# Reshaping a minibinder against a Clp amino-terminal domain

The binder covers a largely hydrophobic patch on the Clp amino-terminal domain from Rubrobacter, where several helices meet a loop and positively charged side chains line the rim. Every structure and outcome here is computed, and none has been tested by experiment.

Target sequence: MIAEIIGRLTRRFTGSARRAVVASMDEAHSRGRDSVGDEDLLLGVLASDRGVYRIAEDLGFGAVDVREELERMFADSLRTIGIDYEEVKQGAGGSVRFSGAGNRRIAFSPLAKRALEESLEVALELRENEIRAEHVLLGALRLRNGRAARALENLGVDIEELKRRLEAREG

Starting binder, 85 residues: MSEVLKKGEELVKEYDELIKKYPELADKKGAKKFDMIAFNFKMQVGIQGVKNEEDLKALEKIVKEMEKDLEEFKKELEEFLKKKQ

This is the structural model for those sequences.
């Protein structure tokens, strides 16, 4: 079951999709997170695919904007449980890391796994035989509870236009 | 088992250091093969994990192929260095 699904995904990933997924792991690690989330897939695609990065610039955002918004979203979540993120961040040298996160293997979160599965579905719906970096991002944007989509919404990004431009890309 | 995971991680780290130093080798056959098998390793670990004997066996097979592909890449690196002088 799961080995079959992983096989289907990995056989279809182009080099650009593979680089984007690897870059997402690097993003989660550098940000001190305990898992690779769908927001890290967004950052990974932006970090590794120049064409997608240019589309983002045309729509008025970049990786820096996304990282800043994700920090704000994280700070807001901590405030609901009484933790002042800015005080903790100042003591931690600019970002909050959970114990062991920087020294451990990072697993994909359930949402990130769903985003990767959706990337295959997106490619098939677009009649493509391969999964490219834009399909990985489109997969992440399909998640109703995804942090990638929420960050872009908070930034005021026209997500429907982003999707249209990503879907219009040719390999 | 923890040994096979550590071995796979060491192979990825070794490859990454070499390709960082010699990025012009990224399009060579050995580099492309290692990139693909290393990606399979990362997906197996990150998506499936190592929960049972089937997972461990799959991971051992992947790591063995990683060793083979890294050796091929190193041969390509040696040839590149001889020609670069």
């Amino acid at each position: 079951m799961i080995a079959e699904i992983i096989g289907r995904l990995t056989r279809r990933f182009t080099g650009s999709a593979r680089r984007a997924v690897v870059a997402s792991m690097d993003e989660a690690h550098s940000r001190g997170r305990d898992s690779v989330g769908d927001e890290d897939l967004l950052l990974g695609v932006l970090a590794s695919d120049r064409g997608v990065y240019r589309i983002a610039e045309d729509l008025g955002f970049g990786a820096v904007d996304v990282r800043e918004e994700l920090e704000r979203m994280f700070a807001d979540s901590l405030r609901t449980i009484g933790i002042d993120y800015e005080e903790v961040k100042q003591g931690a040298g600019g970002s909050v890391r959970f114990s062991g996160a920087g020294n451990r293997r990072i697993a994909f979160s359930p949402l990130a796994k769903r985003a990767l599965e959706e990337s295959l579905e997106v490619a098939l719906e677009l009649r493509e035989n391969e999964i490219r970096a834009e399909h990985v991002l489109l997969g992440a944007l399909r998640l109703r509870n995804g942090r990638a989509a929420r960050a872009l919404e908070n930034l005021g990004v026209d997500i429907e236009e982003l999707k249209r431009r990503l879907e219009a890309r040719e390999g | 088992m923890s040994e096979v995971l550590k071995k796979g991680e060491e192979l990825v780290k070794e490859y990454d250091e070499l390709i960082k130093k010699y990025p012009e080798l990224a399009d060579k056959k050995g580099a492309k093969k290692f990139d693909m098998i290393a990606f399979n390793f990362k997906m197996q670990v990150g998506i499936q994990g190592v929960k049972n004997e089937e997972d461990l066996k799959a991971l051992e097979k992947i790591v063995k192929e990683m060793e083979k592909d890294l050796e091929e890449f190193k041969k390509e690196l040696e040839e590149f260095l001889k020609k670069k002088q």

The binder's second helix supplies most of the interface, laying Phe39, Met43 and Ile47 along the patch while Gly46 forms a backbone hydrogen bond with the target's loop. Each design mutates the incumbent, meaning the best design so far, and its mutations carry forward only if it takes the incumbent's place.

## The central face of the second helix

The first design changes methionine 43 to phenylalanine, where the methionine rests against target Thr10. The predicted binding outlook is negative, and the starting binder stays. No reliable pose emerges, so contacts cannot explain the result.

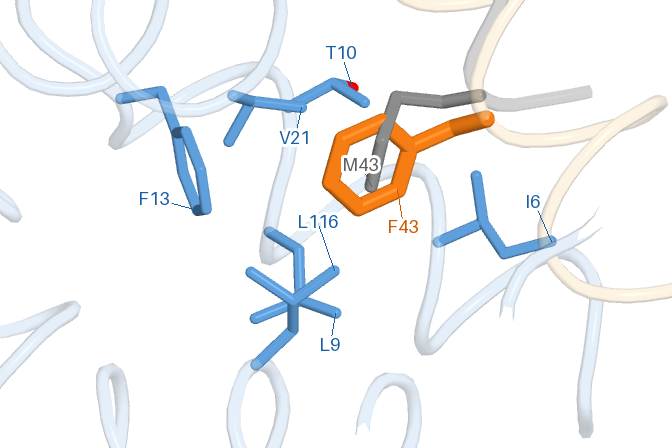
Methionine 43 to phenylalanine, with the old side chain gray, the new one orange, and target residues including Ile6, Thr10 and Phe13 blue. In every panel, a dashed line is a polar contact in that particular model; the discussion ignores those that don't recur across predictions.

The next design combines phenylalanine 39 to asparagine with glutamine 48 to tyrosine. Phe39 touches target Thr10, Phe13, Arg18 and Val21, and Gln48 touches target Ile2. This is probably a worse binder, and it is set aside. Its placement is uncertain; losing the ring at 39 may cost hydrophobic packing, but either mutation could be responsible.

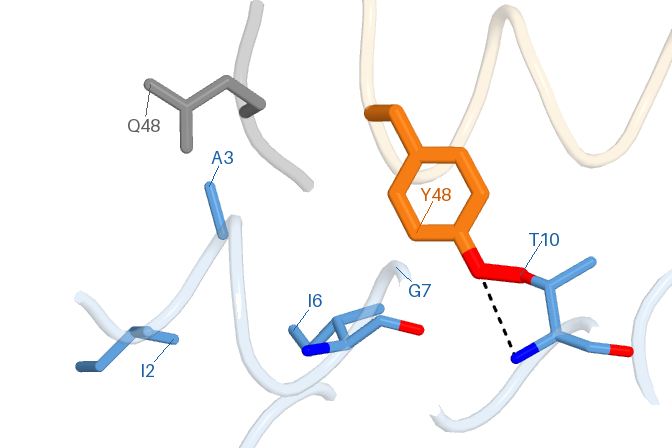
Glutamine 48 to tyrosine, near target Ile2, Ala3 and Ile6.

Glutamate 9 to glutamine comes together with isoleucine 47 to phenylalanine. Glu9 forms a salt bridge with target Arg105, while Ile47 lies against target Ile6, Phe108 and Lys113. The modelled interaction gains strength, making this the incumbent. Gln9 has no stable partner, but Phe47 keeps the old contacts, including a backbone hydrogen bond to target Lys113, and adds target Ile5, Leu9 and Leu116. Broader hydrophobic packing plausibly outweighs the lost salt bridge, although the two effects are not separated.

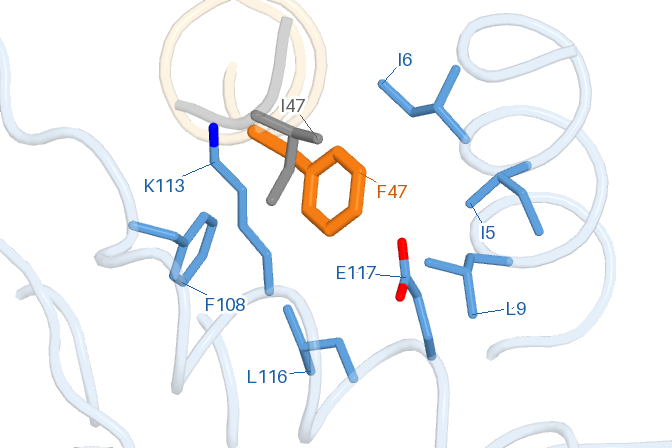
Isoleucine 47 to phenylalanine, among target Ile5, Ile6, Leu9, Phe108 and Leu116.

Phenylalanine 39 to aspartate is then paired with phenylalanine 47 to isoleucine. The first ring covers target Phe13, Arg18 and Val21, and the second makes the contacts just described. Binding probably deteriorates sharply, so both rings stay. No dependable pose is found, perhaps because so much nonpolar surface disappears at once.

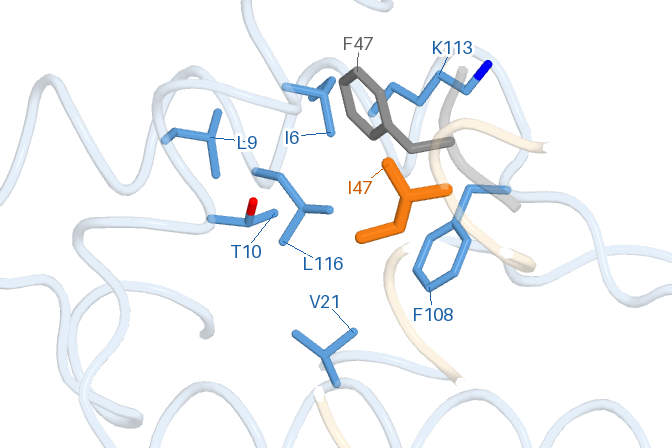
Phenylalanine 47 to isoleucine, with target Ile6, Phe108 and Lys113.

Methionine 43 to phenylalanine returns, now in a binder whose Met43 touches target Ile6, Thr10 and Phe108. The predicted outlook is positive, and the design becomes the incumbent. The ring retains those partners and reaches target Leu9, Phe13, Val21 and Leu116, the last of which binder Phe47 gives up. The same mutation ranked worse earlier, so its value depends on context. Phe47, a helical turn away, may seat the helix so that a second ring fits, though position 9 also differs.

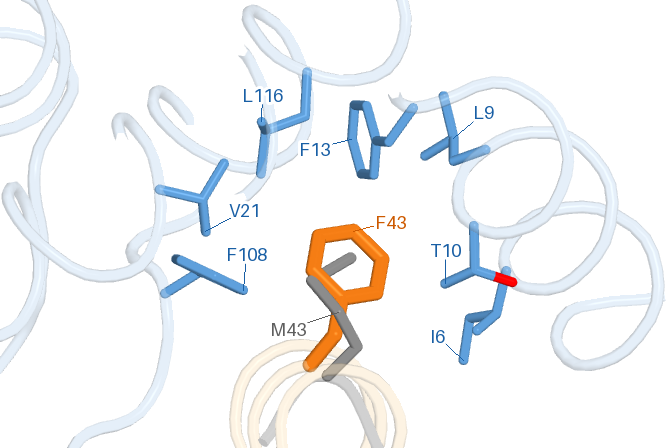
Methionine 43 to phenylalanine, among target Leu9, Phe13, Val21, Phe108 and Leu116.

Phenylalanine 43 to leucine puts a smaller, branched side chain into that same hydrophobic pocket. The result is probably a much worse binder, and Phe43 is retained. Leu43 reaches only target Ile6 and Phe108, which suggests that the pocket needs the ring's size and shape as well as its hydrophobicity.

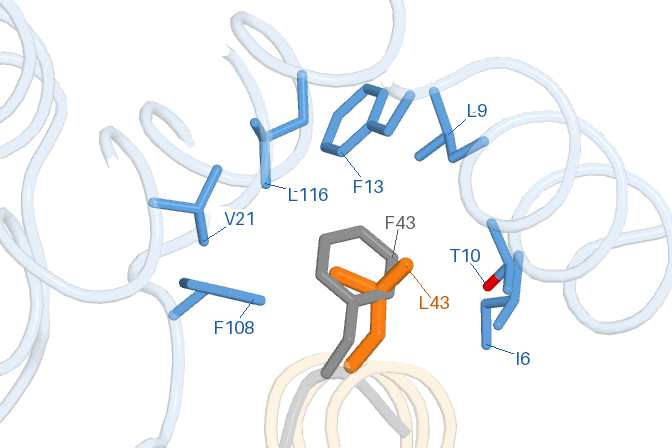
Phenylalanine 43 to leucine, with target Ile6, Leu9, Phe13 and Phe108.

## Around the middle of the patch

Glutamine 44 to threonine alters a residue that only grazes target Ile6. The predicted interaction loses strength against the incumbent, which stands. Thr44 is just as peripheral, while binder Gln48 moves from target Ile2 to Ile6. These contacts explain little; threonine's lower preference for helices may contribute.

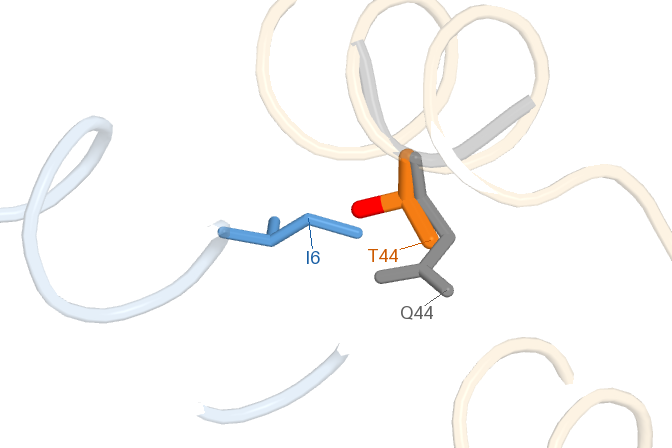
Glutamine 44 to threonine, beside target Ile6.

Phenylalanine 43 to valine and phenylalanine 47 to leucine replace the ring in the pocket and its neighbour, both of which touch target Ile6, Leu9 and Phe108. Binding is expected to weaken greatly, and neither mutation is kept. The variant cannot be placed with confidence, consistent with smaller side chains leaving the patch underfilled.

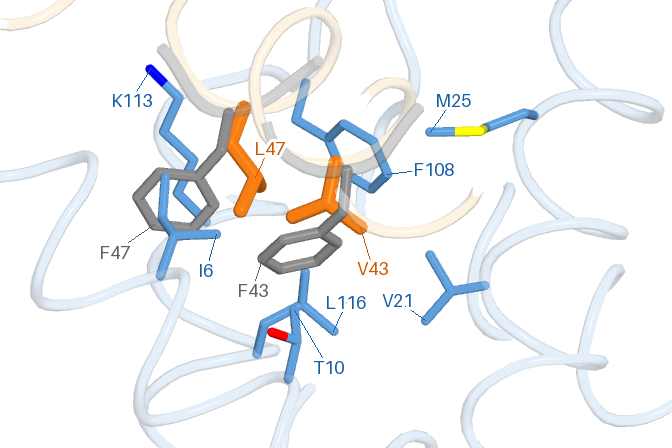
Phenylalanine 43 to valine and phenylalanine 47 to leucine, with target Ile6, Val21, Phe108 and Leu116.

Methionine 36 to tyrosine changes a residue that brushes target Arg18. The binding outlook is likely neutral, so Met36 remains. Tyr36 lies more fully against the arginine, but a contact at the rim may bury too little surface to matter.

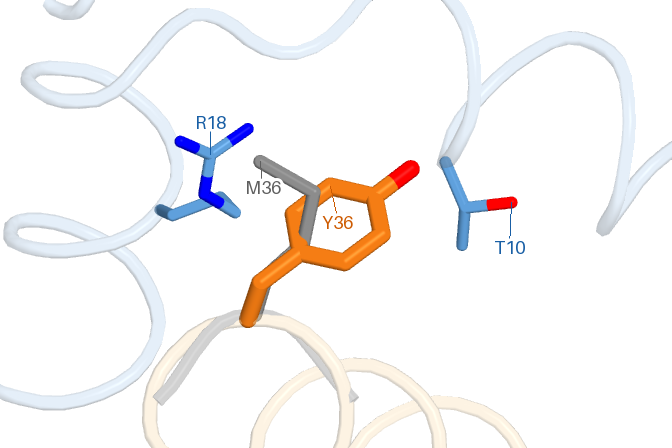
Methionine 36 to tyrosine, near target Thr10 and Arg18.

Another design joins glutamine 9 to valine with phenylalanine 47 to arginine. Gln9 has no lasting contact, whereas Phe47 meets target Ile5, Ile6, Leu9, Phe108 and Lys113. It is probably a far worse binder and is dropped. No trustworthy pose results. A positive charge would plausibly sit poorly among hydrophobic residues and beside a lysine, though the valine may contribute too.

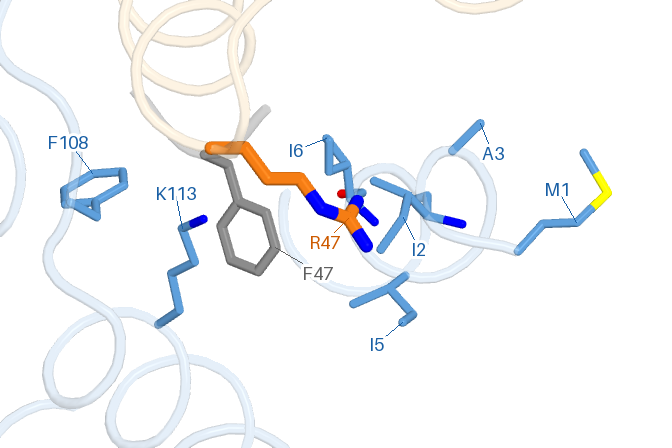
Phenylalanine 47 to arginine, with the variant laid onto the earlier design's pose near target Ile5, Ile6, Phe108 and Lys113.

## Beside target Arg18 and Val21

Phenylalanine 39 to isoleucine replaces a ring that now rests on target Phe13, Arg18, Val21 and Val22. The computed interaction is weaker than the incumbent's, and the mutation is discarded. The binder shifts: Ile39 meets target Arg18, Arg19 and Val22, while Phe43 loses target Ile6 and Leu9. The ring at 39 seems to help hold the whole helix in position.

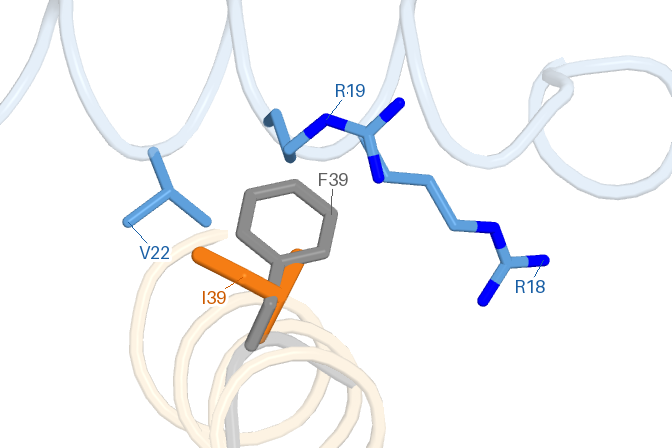
Phenylalanine 39 to isoleucine, with the old binder laid onto the new pose beside target Arg18, Arg19 and Val22.

Phenylalanine 39 to glutamate offers the same target residues an acidic side chain. Binding probably deteriorates severely, and Phe39 stays. Glu39 touches only target Arg19, and another shift draws binder Phe43 off target Ile6 and Leu9. Despite the nearby arginines, no salt bridge appears, so charge seems a poor substitute for aromatic packing here.

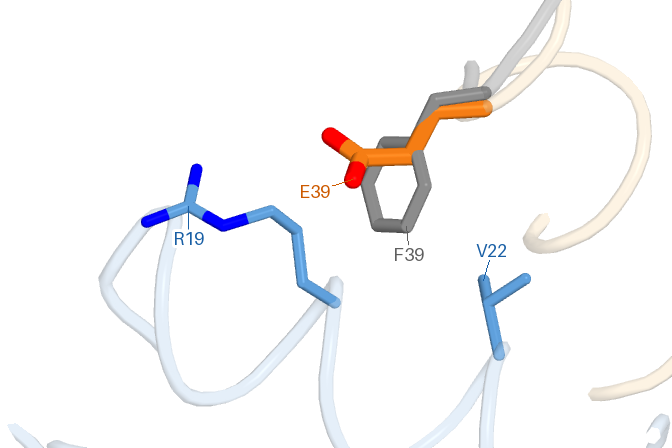
Phenylalanine 39 to glutamate, with the old binder laid onto the new pose beside target Arg19 and Val22.

## Along the target loop from Arg105 to Phe108

Glutamine 9 to glutamate accompanies glycine 46 to alanine. Gln9 lacks a steady partner, and Gly46 hydrogen bonds to target Phe108, backbone to backbone. The predicted outlook is favorable, giving a new incumbent. Glu9 restores the salt bridge to target Arg105, and Ala46 keeps the hydrogen bond while adding packing against target Phe108, although binder Phe47 loses target Leu9. Alanine may also steady the helix, but neither mutation can take sole credit.

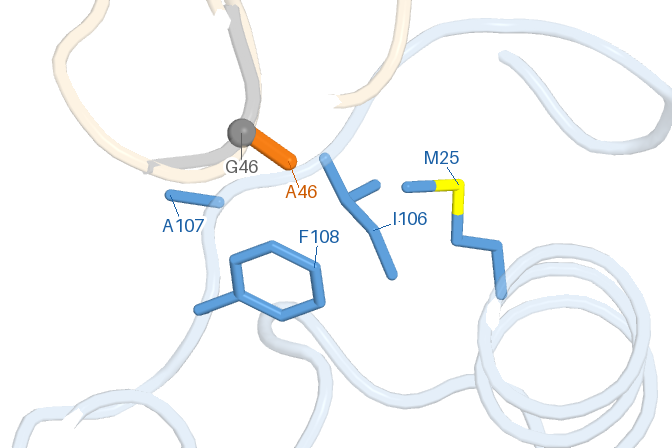
Glycine 46 to alanine, beside target Met25, Ile106, Ala107 and Phe108.

Leucine 5 to glutamine is tried with phenylalanine 47 to isoleucine. Leu5 leans on target Arg105, and Phe47 on target Ile5, Ile6, Phe108 and Lys113. The design is probably a much poorer binder and is not adopted. It has no convincing pose, like the other designs that remove Phe47, although each of them carries a second mutation.

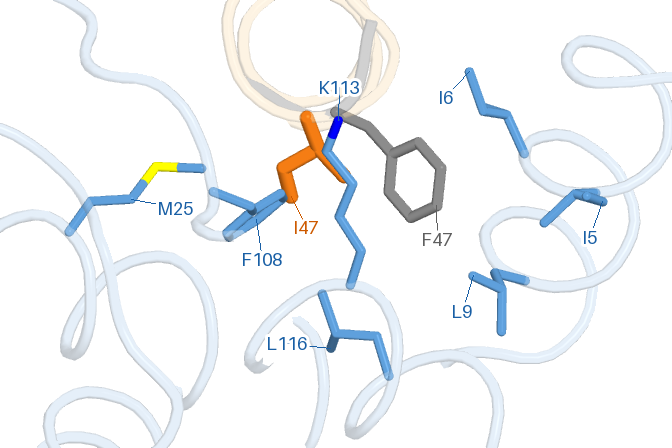
Phenylalanine 47 to isoleucine, with the variant laid onto the earlier design's pose near target Ile5, Ile6, Phe108 and Lys113.

Glutamate 9 to valine and alanine 46 to leucine change the partners of target Arg105 and Phe108, respectively. The predicted interaction loses much of its strength, and the incumbent holds. The pose is unresolved. Valine cannot form the salt bridge, and leucine may be too bulky where the two backbones meet.

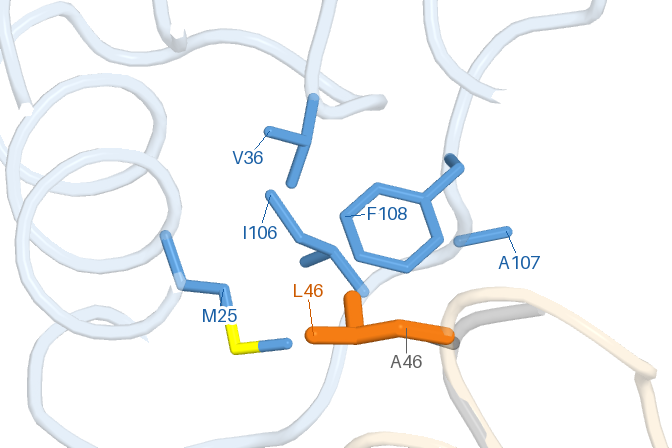
Alanine 46 to leucine, with the variant laid onto the earlier design's pose near target Met25, Ile106 and Phe108.

Phenylalanine 43 to methionine comes with valine 45 to phenylalanine. Phe43 fills the central pocket, and Val45 touches target Arg105. For this variant, binding probably falls steeply, and both mutations are left behind. The binder adopts a different pose, in which Met43 touches only target Phe108 and Phe45 finds no stable contact. The new ring apparently cannot compensate for the one removed, and may itself disturb the fit.

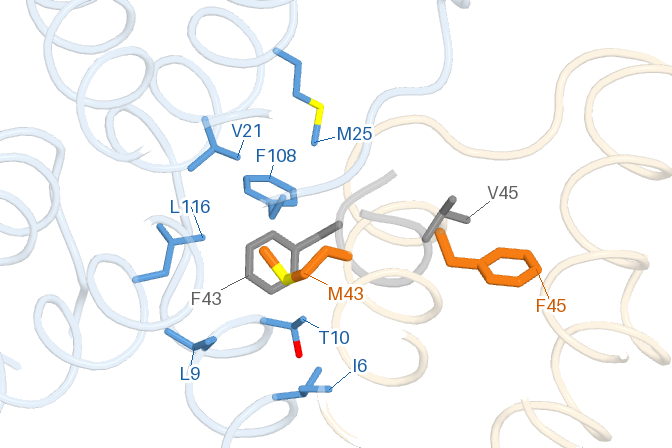
Phenylalanine 43 to methionine and valine 45 to phenylalanine, with target Ile6, Val21, Met25 and Phe108.

Leucine 5 to glutamate puts a negative charge where the leucine meets target Arg105. The predicted outlook is neutral, and Leu5 is kept. Glu5 makes no persistent contact, suggesting that the leucine's packing contributes little.

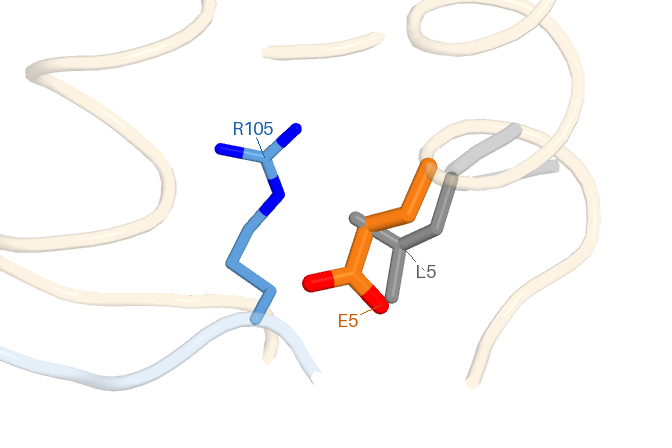
Leucine 5 to glutamate, near target Arg105.

## The interface as a whole

The best design overall carries methionine 43 to phenylalanine, glycine 46 to alanine and isoleucine 47 to phenylalanine, with its original Glu9 restored. It is predicted to bind far better than the starting binder, through a confidently modelled interface.

Final binder: MSEVLKKGEELVKEYDELIKKYPELADKKGAKKFDMIAFNFKFQVAFQGVKNEEDLKALEKIVKEMEKDLEEFKKELEEFLKKKQ

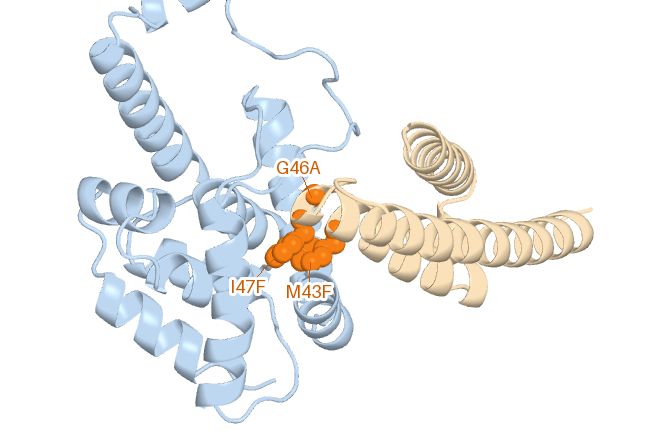
The final complex, with the target pale blue, the binder pale orange, and side chains that differ from the start as orange spheres.

For this target, the predictions favor a stripe of phenylalanines on successive turns of one binder helix. Phe39 lies by target Phe13 and Val21, Phe43 fills the central pocket, and Phe47 covers target Ile5, Ile6 and Phe108. They are best considered together, since Phe43 helps only in designs that already have Phe47. Along the target's loop, the favored combination is a small alanine at binder position 46, preserving the backbone hydrogen bond, and a glutamate at 9 facing target Arg105.

Binder positions 5 and 36 tolerate the single mutations tried, without predicted gain. The predictions argue against smaller or charged replacements for the three rings and against threonine at 44, and, more tentatively, against a bulky side chain at 46.